The starting design was a nanobody modelled against a HutD-family protein from Companilactobacillus, with its CDR3 running along the edge of a target strand and its framework face lying across the neighbouring strands. Every structure and binding effect described here was predicted by computation, and none was measured.

Target sequence: MELLKVTENDYQVSNWSGGQTTEFYLSPTNGEYRPGNFDYRISSATVELDTTEFTPLPGYKRIILPLQNQLTLENNAKTITLAPFQKYYFNGDDKITSHGKCVDFNLIYRSDLEGHINFLIDNKSLKLKEDTEYICYFLHGCSVIFKDDESMQSKFVSKNESLYFKTNSTSTMFVTSAAGSSINPMAILVWTSEKESK

Starting nanobody: QVQLVESGGGSVQAGGSLRLSCAASGVTLSTYDVGWFRQAPGKQREFVAAIGSRSGRTYYADSVKGRFTITRDNAKNTMYLQMDSLKPEDTAVYYCNADEDTDDEIGDTYWGQGTQVTVSS

Numbering runs sequentially along each chain rather than by an antibody scheme, so any residue above 121 is the target's. The binder's Glu105, Gly107 and Thr109 paired backbones with the target's Lys127, Ser125 and Asn123. Binder aspartates 33 and 99 formed salt bridges with Lys147, and Asp108 with Lys124, while framework residues covered the target's Ile145, Met152, Phe156 and Phe174. Each step modified the template, meaning the best design up to then.

The first step put proline in place of Asp108, the CDR3 partner of the target's Lys124. This was expected to hurt binding severely. No reliable pose emerged, perhaps because proline removed the charge and constrained a backbone lying between two strand-pairing residues.

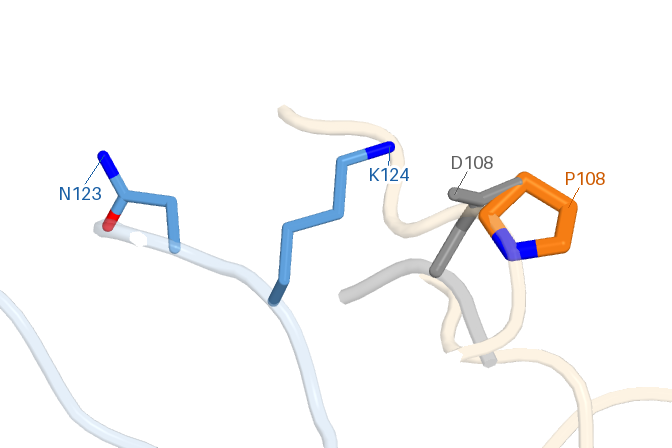
Proline in place of Asp108 near Asn123 and Lys124, with the old side chain gray, the new one orange and target residues blue. Throughout, dashed lines are the polar contacts of just the one model drawn; the text follows the consensus of the predictions, so the two can differ.

Next came leucine in place of Gly52, a CDR2 residue without a consistent target contact. The replacement was expected to help, and it entered the template. Leucine only grazed the target's Asp149, and the binder's Arg45 lost its packing on Thr176, so the contacts offered little explanation.

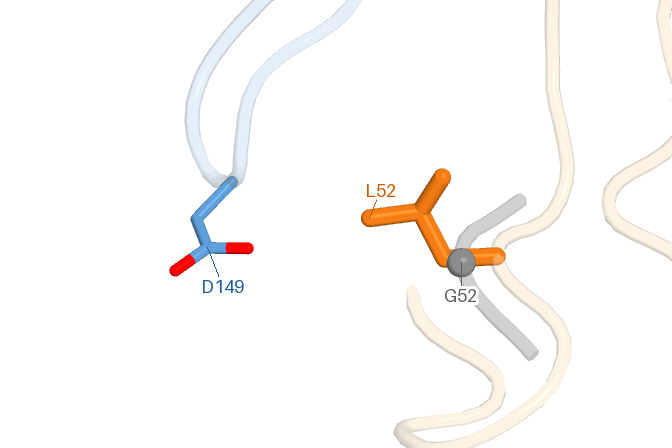
Leucine in place of Gly52, with the target's Asp149.

Glutamine was then tried in place of Asp99, which hydrogen-bonded to the target's Ser125, paired with Lys147 and rested on Phe174. Predicted binding suffered badly. The complex could not be modelled with confidence; a longer, neutral side chain may have fitted poorly among those partners.

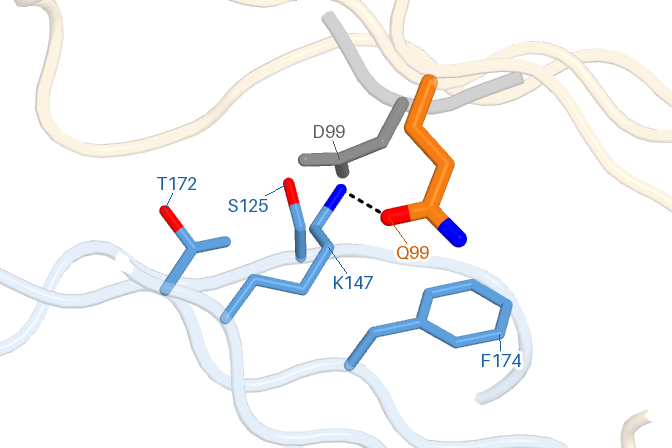
Glutamine in place of Asp99, with the target's Ser125, Lys147 and Phe174.

Another step combined valine in place of Asp103, which brushed the target's Lys127, with glycine in place of Ile106, which lay against Lys124 and Leu126. The pair was expected to hurt. The pose became uncertain, plausibly through lost packing and a looser loop, though neither replacement was tested alone.

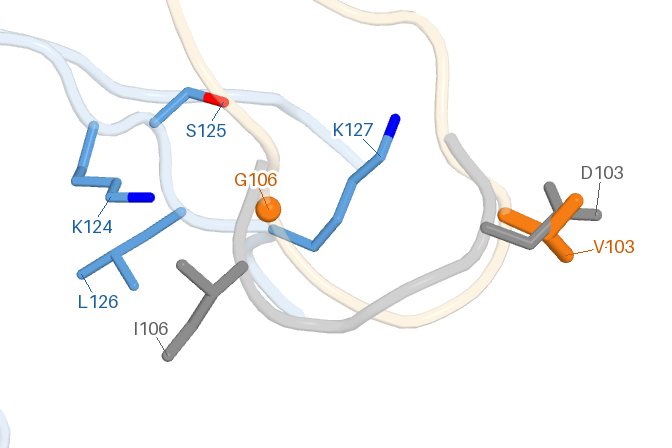
Valine in place of Asp103 and glycine in place of Ile106, along target residues Lys124 to Lys127.

Leucine in place of Ile106, again over Lys124 and Leu126, came together with aspartate in place of Gly107, the backbone partner of the target's Ser125. Binding was predicted to weaken. Yet leucine kept both packing partners, and aspartate kept the pairing and added a salt bridge to Lys127. The contacts left the loss unexplained, showing that an extra salt bridge guaranteed nothing.

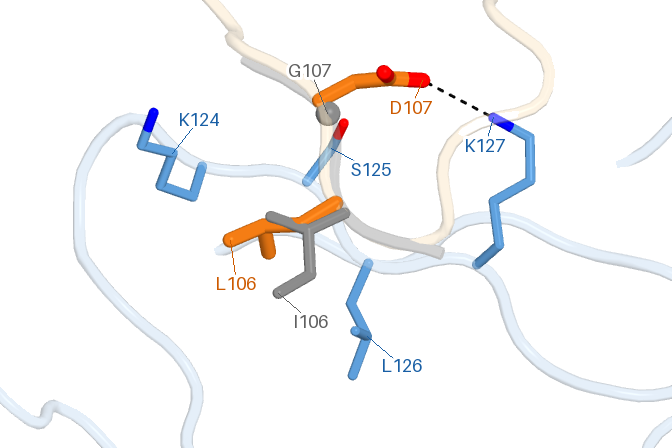
Leucine in place of Ile106 and aspartate in place of Gly107, beside target residues Lys124 to Lys127.

With glutamine in place of Asp104, the change fell on a CDR3 residue that only skimmed the target's Lys127. It was expected to make no real difference, and the template stayed. Glutamine was equally peripheral, suggesting that this charge mattered little.

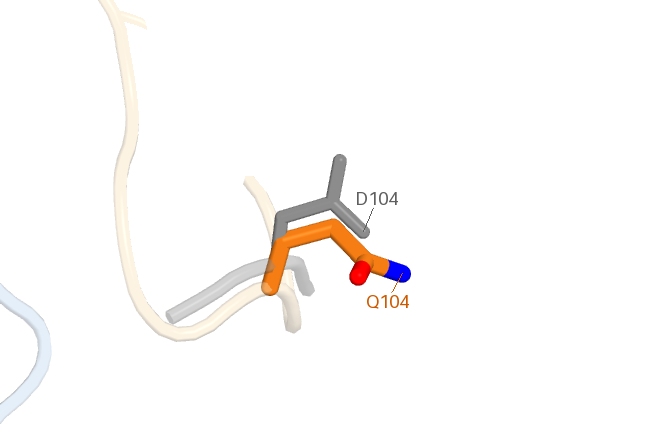
Glutamine in place of Asp104, with no target residue near enough to draw.

Glutamate in place of Asn97, which touched the target's Phe174, was paired with phenylalanine in place of Ile106, the residue covering Lys124 and Leu126. Together they were expected to hurt. Glutamate still met Phe174, but phenylalanine reached only Leu126, and the binder's Thr109 also lost Lys124. Either poorer packing or a charge beside an aromatic ring could have been responsible.

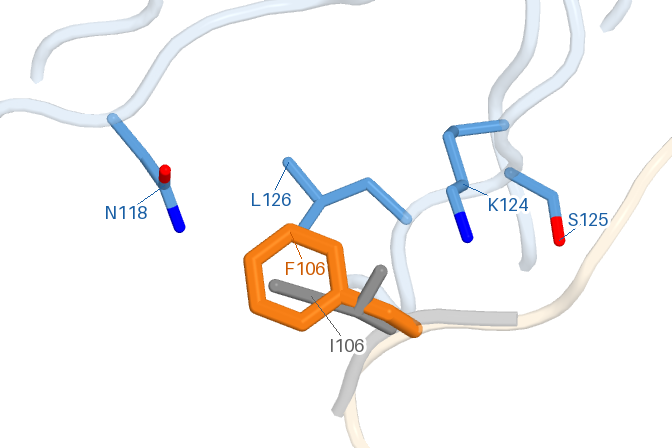
Phenylalanine in place of Ile106, near the target's Asn118, Lys124 and Leu126.

The following step put phenylalanine in place of Tyr59, in light CDR2 contact with the target's Asp149 and Glu150, and asparagine in place of Asp99, the partner of Ser125, Lys147 and Phe174. Predicted binding hardly moved, and neither was kept. Phenylalanine settled against Glu150 and Ser151, while asparagine retained all three partners, trading the salt bridge for a hydrogen bond. Set beside glutamine, this suggested that length mattered more than charge at 99, although Phe59 could have masked a cost.

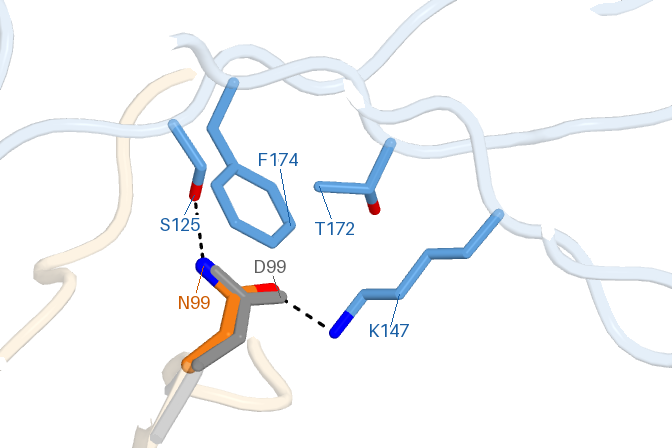
Asparagine in place of Asp99, with the target's Ser125, Lys147 and Phe174.

Glycine then went in place of Thr109, which paired with the target's Asn123 and packed against it, Lys124 and Phe174, along with tryptophan in place of Tyr110, which had no regular partner. The combination was expected to hurt. Glycine preserved only the backbone bond and tryptophan found no lasting contact, making lost packing a plausible but unproven cause.

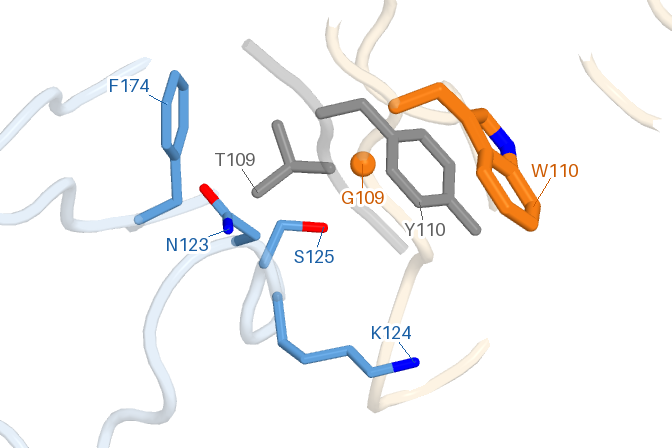
Glycine in place of Thr109 and tryptophan in place of Tyr110, near the target's Asn123, Lys124 and Phe174.

Proline in place of Glu105 altered the residue whose backbone paired with the target's Lys127. Neither help nor harm was expected, so the template stood. The bond survived, presumably through the carbonyl, since proline has no amide hydrogen to donate.

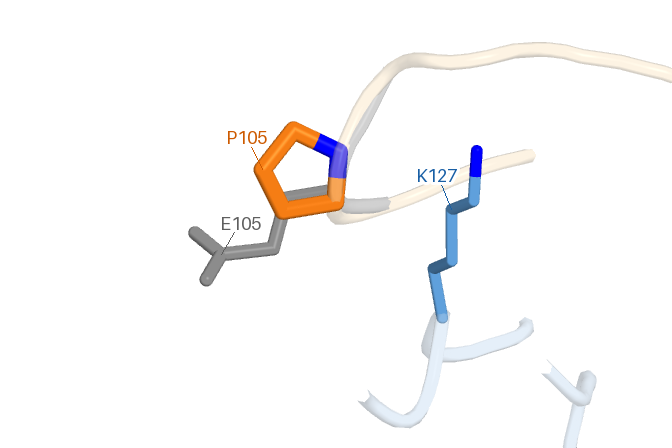
Proline in place of Glu105, beside the target's Lys127.

Lysine was tried in place of Gly107, which met the target's Ser125 through its backbone. This was expected to help and was carried forward. Lysine maintained the pairing and added a hydrogen bond to Ser125. In the framework, Phe37 gained Phe174, Gln44 gained Cys142 and Arg45 bonded to Thr176, while the binder's Asn97 and Thr109 left Phe174. The benefit may have come partly from this resettling.

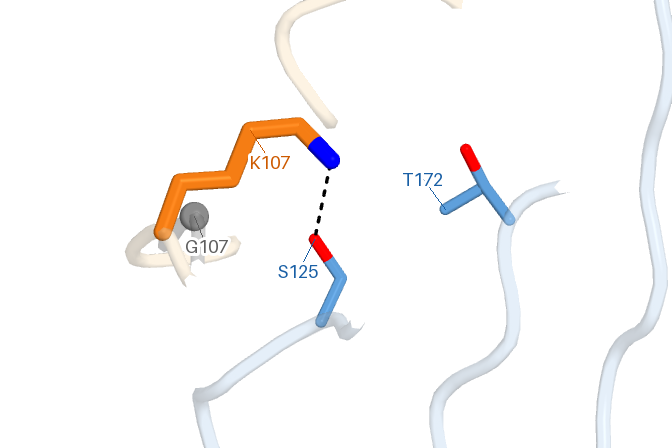
Lysine in place of Gly107, with the target's Ser125 and Thr172.

Glutamate in place of Asp33 lengthened the CDR1 side chain that packed and formed a salt bridge with the target's Lys147. The replacement was expected to hurt greatly. Both contacts persisted, although the binder's Lys107 lost its extra bond to Ser125. The added methylene may have disturbed the local geometry, but the contacts hardly accounted for so large a drop.

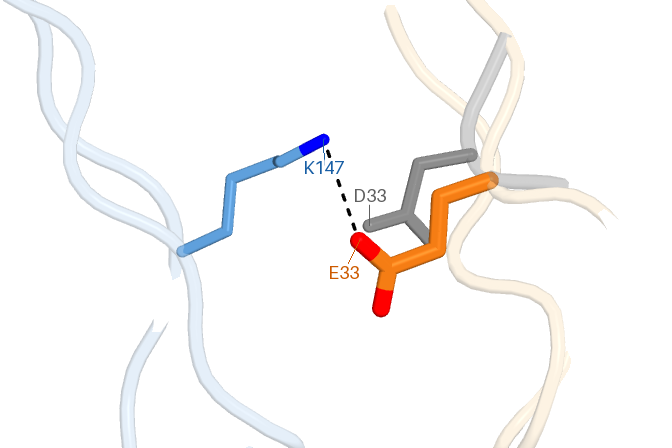
Glutamate in place of Asp33, with the target's Lys147.

Then came aspartate in place of Thr109, now touching the target's Asn123 and Lys124. A steep loss of binding was predicted. No dependable pose remained, possibly because a carboxylate is costly to bury near Phe174 and favors strand geometry less than threonine does.

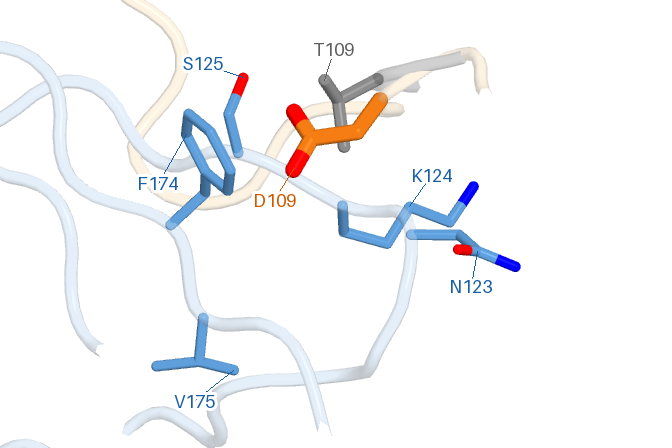
Aspartate in place of Thr109, laid onto the earlier design's pose, near the target's Asn123, Lys124 and Phe174.

Tyrosine in place of Glu105 revisited the backbone partner of the target's Lys127. It was expected to hurt badly. The model gave no trustworthy pose. Since proline had been tolerated on the previous template, the ring's bulk seemed a likelier cause than the missing charge.

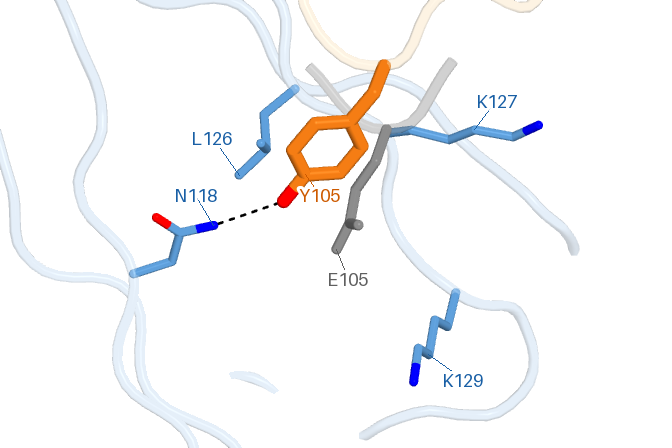
Tyrosine in place of Glu105, near the target's Leu126, Lys127 and Lys129.

In CDR2, tyrosine went in place of Arg54, which lay against the target's Asp149 and formed a salt bridge with it. That was expected to hurt. Tyrosine kept the packing without the bridge, and the binder's Ser55 lost its bond to the Asp149 backbone, suggesting that this acidic loop preferred a positive partner.

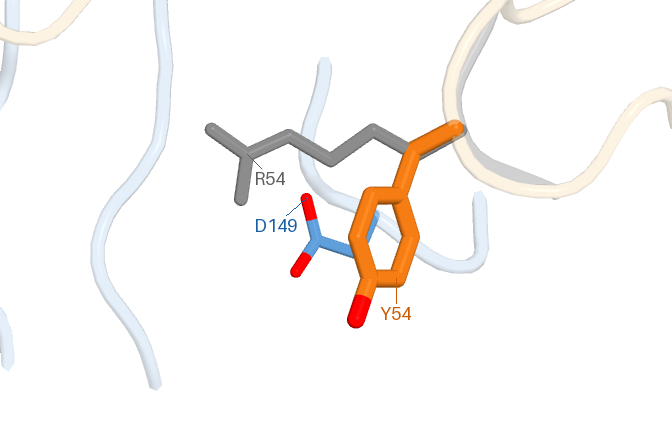
Tyrosine in place of Arg54, with the target's Asp149.

Phenylalanine in place of Tyr59, by now bonded to the target's Glu150 backbone and resting on Ser151 and Met152, was combined with isoleucine in place of Thr109, beside Asn123 and Lys124. The two were expected to help, and both joined the template. Phenylalanine kept the packing while the binder's Arg57 took up a bond to Glu150. Isoleucine retained threonine's contacts and added Ser125 and Phe174. A larger, nonpolar, strand-favoring side chain plausibly suited that surface, though the credit could not be divided.

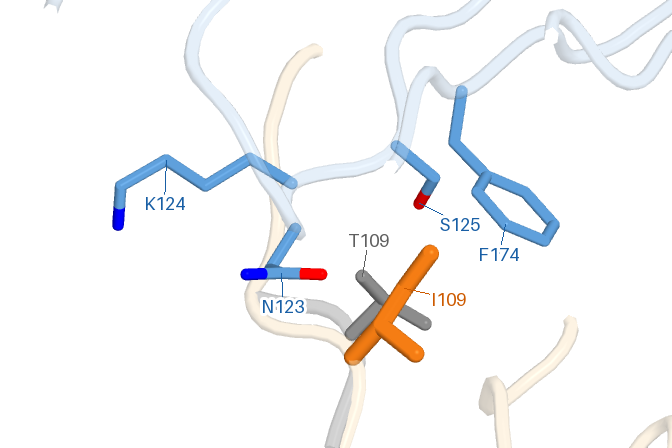
Isoleucine in place of Thr109, with the target's Asn123, Lys124, Ser125 and Phe174.

Glycine in place of Asp108, the partner of the target's Lys124, was then joined by threonine in place of Ile109, which spanned Asn123 to Ser125 and Phe174. Here the expected harm was large. Glycine held no stable contact, and threonine merely touched Asn123, without the backbone bond. Threonine had supported that bond earlier, so losing Asp108 may have loosened the strand, though it was not isolated.

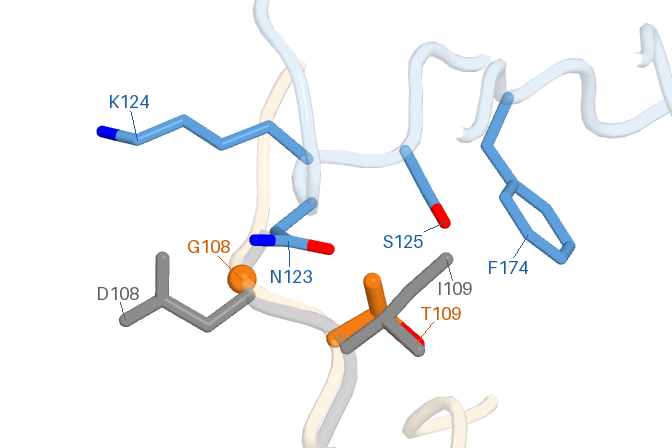
Glycine in place of Asp108 and threonine in place of Ile109, near the target's Asn123, Lys124 and Phe174.

The best design overall carried Leu52, Phe59, Lys107 and Ile109. It had a confidently modelled interface and was predicted to bind far better than the starting nanobody.

Final nanobody: QVQLVESGGGSVQAGGSLRLSCAASGVTLSTYDVGWFRQAPGKQREFVAAILSRSGRTFYADSVKGRFTITRDNAKNTMYLQMDSLKPEDTAVYYCNADEDTDDEIKDIYWGQGTQVTVSS

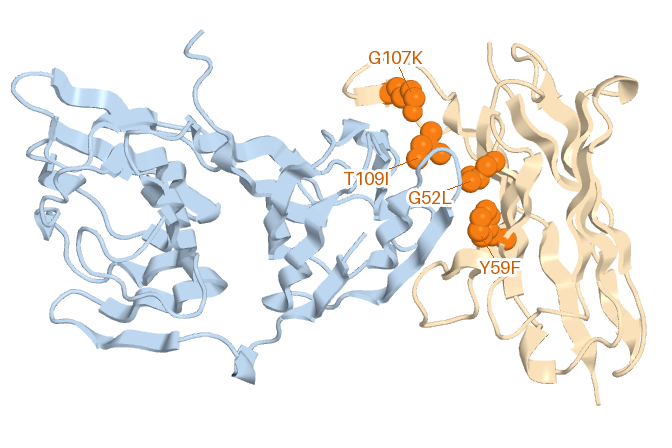
The final complex, with the target pale blue, the binder pale orange and side chains differing from the start as orange spheres.

For this target, the predictions favored a CDR3 paired through binder positions 105, 107 and 109 with the target's Lys127, Ser125 and Asn123. Along that strand they preferred isoleucine at 106, lysine at 107, aspartate at 108 facing Lys124 and, in company with Phe59, isoleucine at 109 against Phe174. Short side chains suited the target's Lys147: aspartate at 33, and aspartate or possibly asparagine at 99. In CDR2 they favored leucine at 52 and arginine at 54 opposite Asp149, while the framework's Phe37, Phe47 and Trp111, never varied, supplied packing. They argued against lengthening 33 or 99, tyrosine at 54 or 105, proline at 108 and aspartate at 109, and, less certainly, against glycine at 106, 108 or 109.